# Nanobody swaps against a DUF465 domain-containing protein

The target is a bacterial DUF465 domain-containing protein, and the binder is a nanobody; residues are counted straight along each chain.

Target sequence: MYGGTRAPARPRAKQNKEVGMEPRDEELIESLLPHNPELKAAYEEHRRLDAEVDKLSSKPFLSPAEQIEKKNLQKRKLIEKDKIMRILAEHRRSQAAGERA

Starting nanobody: EVQLVESGGGLVQPGGSLRLSCAASGRTAGLAGIAWFRQAPGQEREFVAGINTYGGTKLYADSVRGRFTNSRDNSKNTLYLQMNSLRAEDTAVYYCAARSFLASSDPDDPSSYSYWGQGTLVTVSS

The structures and the verdicts below are all computed: a structure prediction model's view of the interface decides each outcome, and no assay has tested any of it.

1. In the third binding loop (CDR3), the binder's F101 packs on the target's Y43, H46, R47 and I84. Trial 1 makes the swap F101I. Claim: the F101I variant is predicted to bind better than the best design so far. Agree or disagree? Disagree; the prediction is about equal, and the starting design stays. I101 still packs on Y43 and R47, and its backbone hydrogen-bonds to H46, while T57 elsewhere in the binder lets go of D54. Isoleucine is smaller than phenylalanine but just as greasy, which probably lets it keep enough of the contact.

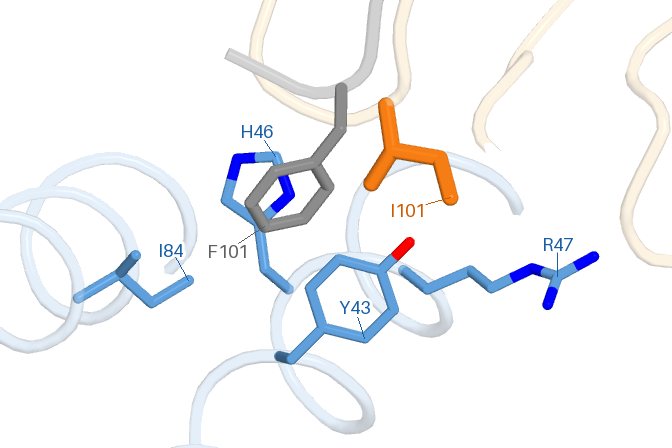
F101I, with the old side chain in gray, the new one in orange and the target's Y43, H46, R47 and I84 in blue. In every panel, a dashed line is a polar contact in that particular model; a bond that most other predictions lack is treated as absent in the text.

2. Trial 2 makes two swaps, A32K in CDR1 and S100R in CDR3. A32 only grazes the target's R47 and D50, whereas S100 hydrogen-bonds to the target's E26. Is this double variant predicted to bind the target worse? Yes, far worse, so the starting design stays. The model no longer places the binder with confidence, which leaves no new contacts to read. Two small side chains have become long, positively charged ones, and that bulk and charge may be hard to fit; the trial can't say which swap matters more.

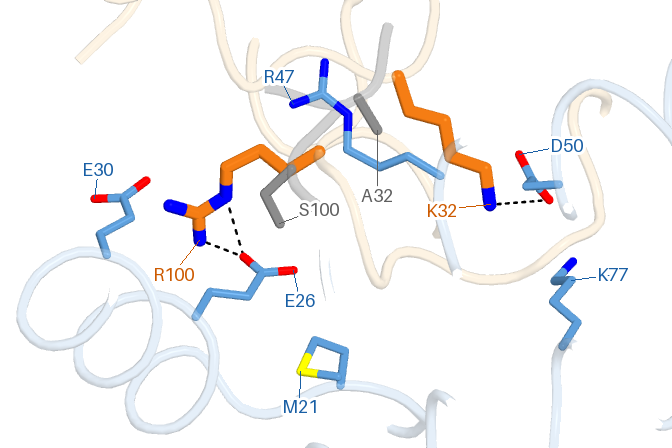
A32K and S100R, with the target's M21, E26, E30, R47, D50 and K77.

3. N52 sits in CDR2, where it hydrogen-bonds to the target's D50 and D54 and packs on A51 and D54. Trial 3 is N52H. If we swap in histidine, is the binder predicted to hold onto the target any differently? Yes, it loses hold, and the starting design is kept. No trustworthy pose comes back, so the new contacts are unknown. Histidine is bulkier than asparagine and carries a ring, so it probably can't simply take over asparagine's place beside the two acids.

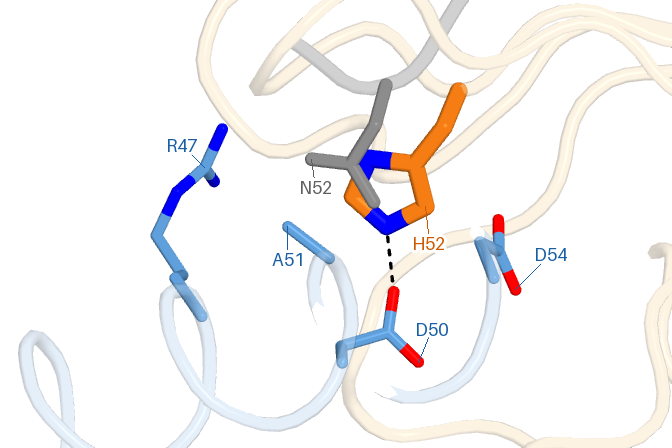
N52H, with the target's R47, D50, A51 and D54.

4. Trial 4 pairs S111N with S114G, both late in CDR3. S111 packs on the target's K14, and S114 makes only slight contact with A13. Do these swaps weaken the predicted interaction between the binder and the target? No, it is essentially unaffected, and the starting design stays. N111 finds no lasting partner, G114 just brushes R10, and the framework residue R45 loses its packing on P11. The two serines held little to begin with, which is probably why so little changes.

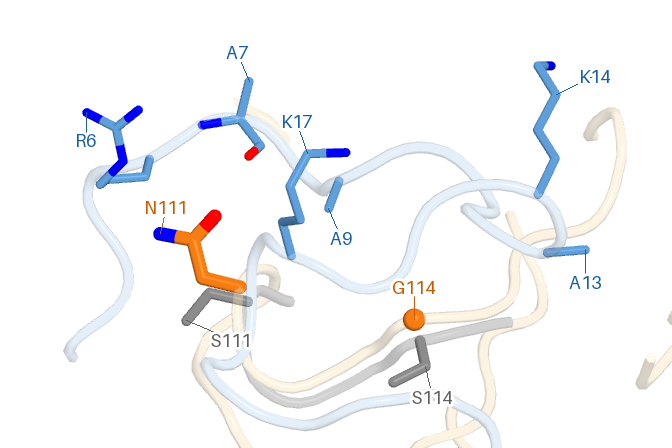
S111N and S114G, with the target's R6, A7, A9, A13, K14 and K17.

5. Y113, also late in CDR3, does no more than skim the target's A13. Trial 5 is Y113Q. Claim: the Y113Q variant is a better predicted binder than the best design so far. Agree or disagree? Disagree; it comes out about equal, and the starting design stays. Q113 has no lasting contact with the target. Elsewhere R45 loses P11 and P107 loses D54, yet the prediction barely responds. A large aromatic side chain seems to matter little where it has almost nothing to pack against.

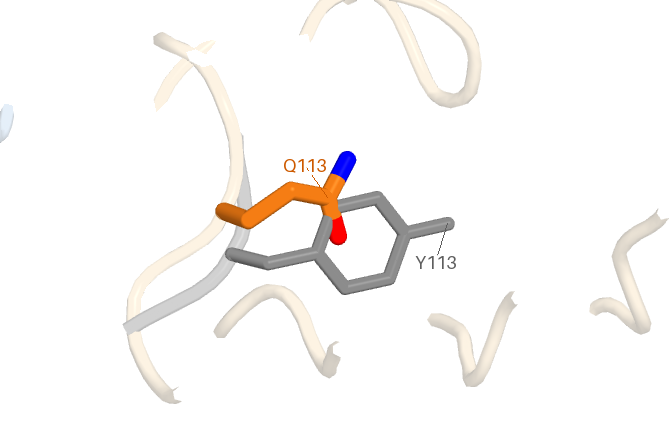
Y113Q, where no target residue lies close enough to be drawn.

6. Trial 6 combines R27K in CDR1 with T53P in CDR2. R27 packs on the target's E27 and forms salt bridges with E27 and E30; T53 hydrogen-bonds to the target's R47. Is this variant predicted to bind worse? Yes, far worse, and the starting design remains the best. The pose is too uncertain to show what replaces those contacts. Lysine keeps the positive charge, but proline has no polar group with which to replace threonine's hydrogen bond, so T53P may carry part of the loss. The trial doesn't separate the two.

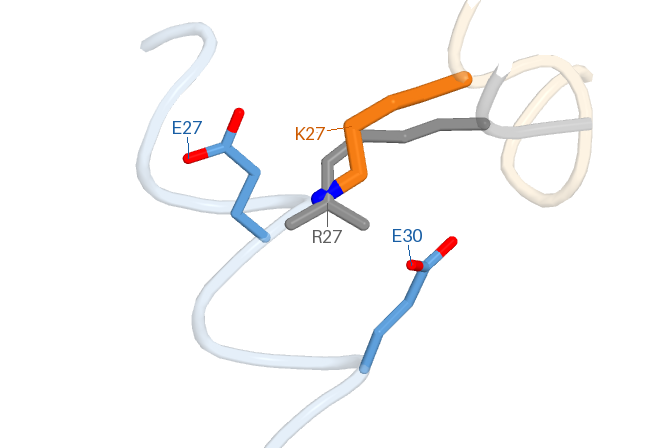
R27K, with the target's E27 and E30.

7. Trial 7 brings two CDR3 swaps, R99F and P107E. R99 forms salt bridges with the target's D50 and D54, and P107 packs on D54 and S57. If both go in, is the binder predicted to hold on any differently? Yes, it loses hold by a large margin, and the starting design stays. The model offers no dependable pose. The charges suggest a reason: one swap removes a positive charge that faces two acids, and the other adds a negative charge near one of them. Their shares can't be told apart here.

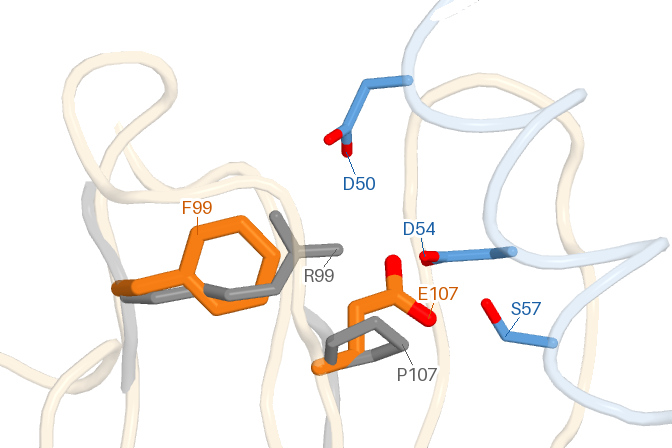
R99F and P107E, with the variant laid onto the earlier design's pose beside the target's D50, D54 and S57.

8. S104, in the middle of CDR3, comes only just within reach of the target's K77. Trial 8 is S104D. Does S104D weaken the predicted interaction? No, it is essentially unaffected, and the starting design stays. An acid near a lysine might be expected to form a salt bridge, but D104 settles on no partner. R45 and W116, both in the framework, lose their packing on P11. A charge probably helps only if the pose brings it to its opposite, and here it doesn't.

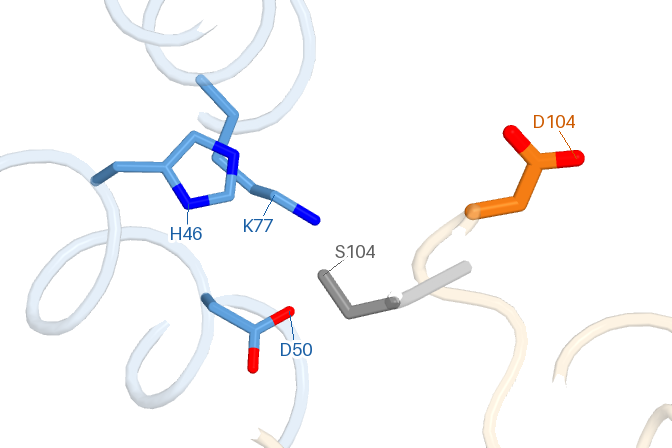
S104D, with the target's H46, D50 and K77.

9. Trial 9 returns to R99, with its salt bridges to the target's D50 and D54, and makes the single swap R99G. Claim: the R99G variant is a better predicted binder than the best design so far. Agree or disagree? Disagree; it is far worse, and the starting design stays. Again there is no reliable pose. Glycine has neither charge nor side chain, so the likely loss is the arginine's attraction to the two acids. With no second swap involved, this trial shows that losing R99 can be enough for a large predicted drop.

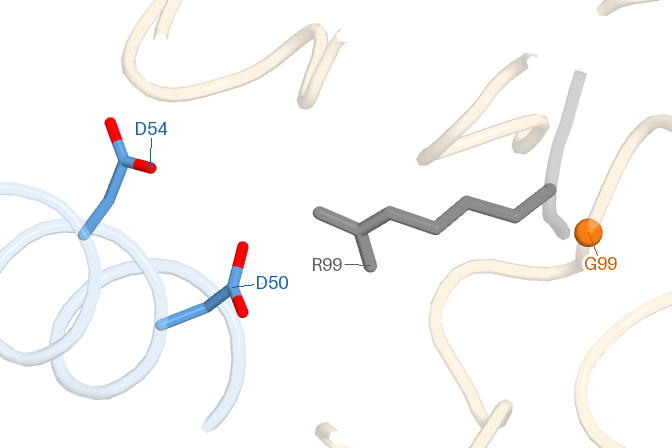
R99G, with the target's D50 and D54.

10. Trial 10 joins R27H in CDR1 to A103F in CDR3. R27 packs on the target's E27 and has salt bridges to E27 and E30, while A103 packs on M21. Is this variant predicted to bind worse? Yes, worse, and the starting design is kept. The new contacts can't be read with any confidence. Histidine is shorter than arginine and mostly uncharged at neutral pH, so it may be a weaker partner for two glutamates. Phenylalanine is also much larger than alanine, and either swap could be to blame.

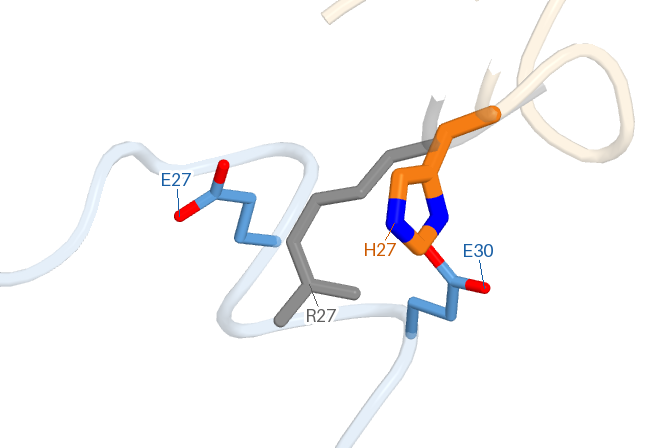
R27H, with the target's E27 and E30.

11. Trial 11 makes Y54F in CDR2 and S105L in CDR3. Y54 packs on the target's R47, R48 and A51, and S105 lightly touches K17 and K77. If we swap in both, is the binder predicted to hold on any differently? Yes, it loses hold, and the starting design stays. F54 packs on the same three residues, L105 still grazes K77, and W116 loses P11. These contacts hardly explain the drop. Each swap removes a hydroxyl group, which may matter, but the trial can't show where.

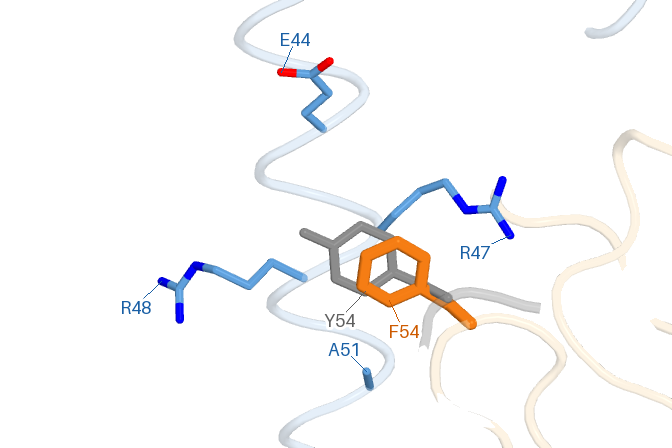
Y54F, with the target's E44, R47, R48 and A51.

12. P107 returns alone in trial 12, as P107Y. In the starting design it packs on the target's D54 and S57. Does P107Y weaken the predicted interaction? No, the interaction tightens, and this variant becomes the best design so far. Y107 packs on D54, S57 and also S58. The gain comes despite losses elsewhere: R45 leaves P11, and N52 and T57 no longer pack on D54. Tyrosine's larger aromatic side chain probably covers more of the target than proline can.

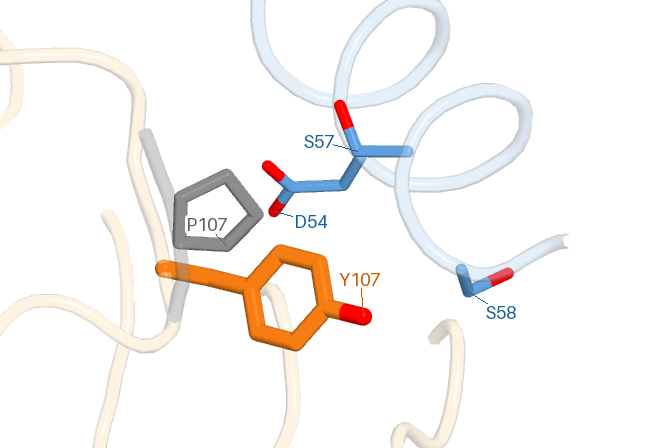
P107Y, with the target's D54, S57 and S58.

13. Trial 13 starts from the design carrying Y107 and adds L59V, just after CDR2's tip, and F101Y in CDR3. L59 packs on the target's D54. F101 now packs on I29, Y43 and H46, with a backbone hydrogen bond to H46. Claim: this variant is a better predicted binder than the best design so far. Agree or disagree? Disagree; it is far worse, and the Y107 design stays. The pose can't be trusted. Valine is smaller than leucine, and tyrosine puts a polar hydroxyl on a greasy ring; either change could hurt.

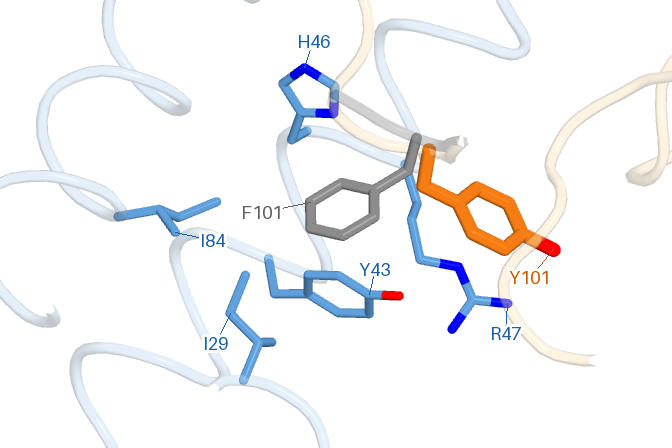
F101Y, with the target's I29, Y43, H46, R47 and I84.

14. Trial 14 fills two CDR1 glycines with G30L and G33N. The binder's G30 scarcely meets the target's E30 and Y43, and G33 has no lasting contact. Is this variant predicted to bind worse? No, better, and it becomes the best design so far. L30 packs on E26, I29, E30 and Y43, and N33 hydrogen-bonds to D54. F101 adds packing on I84 and L102 on I29, although R99 now sits near the like-charged K77. Side chains where there were none probably help, but credit belongs to the pair.

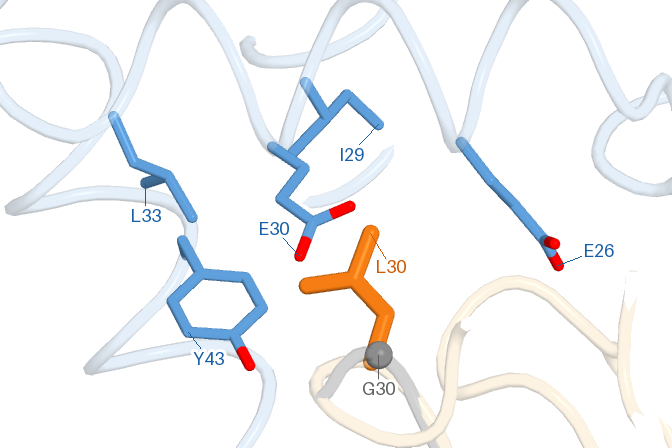
G30L, with the target's E26, I29, E30, L33 and Y43.

15. G55, in CDR2, has no steady contact with the target. Trial 15 is G55D, made on the design with L30, N33 and Y107. If we swap in the aspartate, is the binder predicted to hold on any differently? Yes, it holds on better, and the variant becomes the best design so far. D55 forms a salt bridge with the target's K55, while R27 gains packing on E30 and L102 on M21. The likely reason is the new pairing of opposite charges.

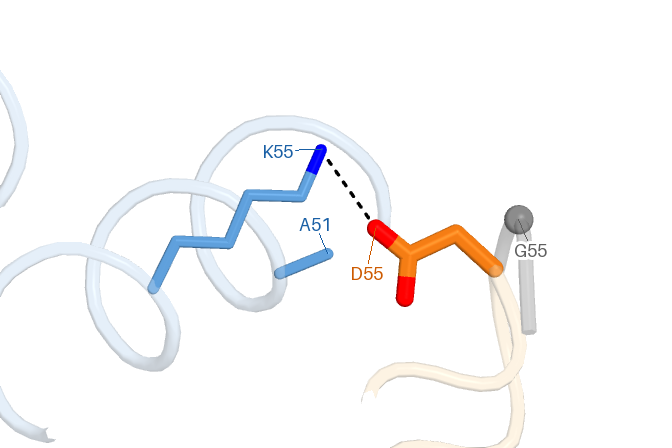
G55D, with the target's A51 and K55.

16. Trial 16 adds A29L in CDR1 and L59K beside CDR2. The backbone of A29 hydrogen-bonds to the target's Y43, and L59 packs on D54. Do these swaps weaken the predicted interaction? Yes, by a large margin, so the design with D55 stays. Yet the contacts look richer: L29 packs on E30, K59 packs on D54 and S58 with a salt bridge to D54, L102 packs on H46, and D106 pairs with K70. The contacts don't explain the drop, and the two swaps remain tangled.

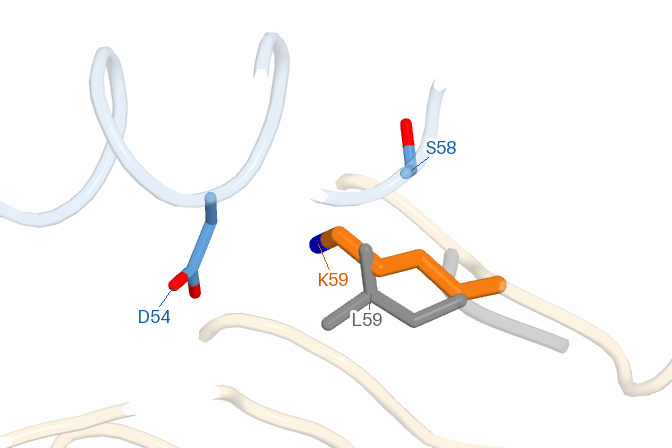
L59K, with the target's D54 and S58.

17. Trial 17 tests L59K alone, again replacing a leucine that packs on the target's D54. Claim: the L59K variant is a better predicted binder than the best design so far. Agree or disagree? Disagree; it is far worse, and the design with D55 stays. K59 packs on D54 and S58 but forms no salt bridge this time. L102 gains H46 and S105 a hydrogen bond to K77, while Y107 loses D54. Placing a charge where a greasy side chain sat may be costly, though the contacts don't prove it. L59K alone is enough for a large predicted loss; what A29L adds stays unknown.

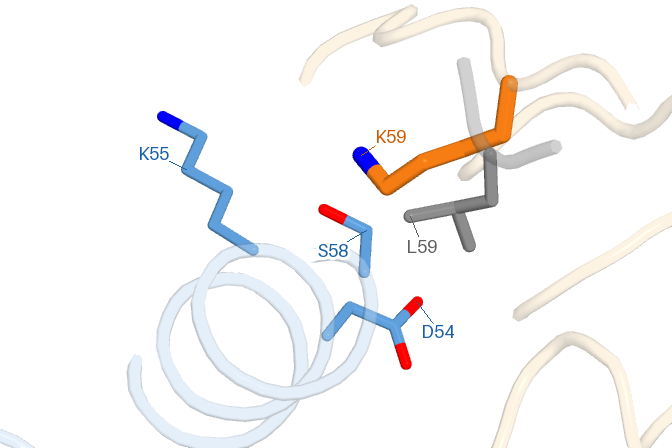
L59K, with the target's D54, K55 and S58.

The best design overall is the one from trial 15, which carries G30L, G33N, G55D and P107Y and is predicted to be far better than the start.

Final nanobody: EVQLVESGGGLVQPGGSLRLSCAASGRTALLANIAWFRQAPGQEREFVAGINTYDGTKLYADSVRGRFTNSRDNSKNTLYLQMNSLRAEDTAVYYCAARSFLASSDYDDPSSYSYWGQGTLVTVSS

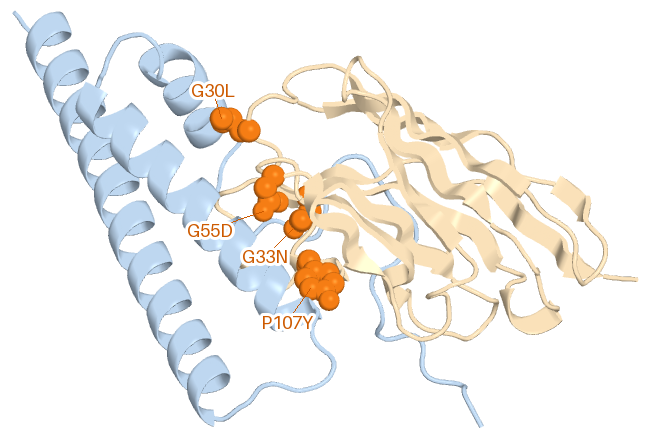
The whole final complex, with the target in pale blue, the binder in pale orange and the side chains that differ from the start as orange spheres.

What does this target want from a binder? The predictions favor positive charge facing its acids. R99 serves D50, and its loss alone is costly; R27 serves E27 and E30, though it was only ever changed alongside another residue. N52, a small polar side chain, suits D50 and D54 better than histidine does. At 101 a greasy side chain works, with phenylalanine and isoleucine about equal, and tyrosine is doubtful. Position 59 favors leucine over lysine, and valine there is untested alone. Position 107 favors a large aromatic side chain, and position 55 an acid to meet K55. Leucine at 30 and asparagine at 33 help as a pair. Positions 104 and 113 tolerate change, as do 111 and 114 together. The predictions advise against stripping charge from R99, or putting a charge at 59 just because an acid lies nearby: added contacts do not guarantee a better prediction.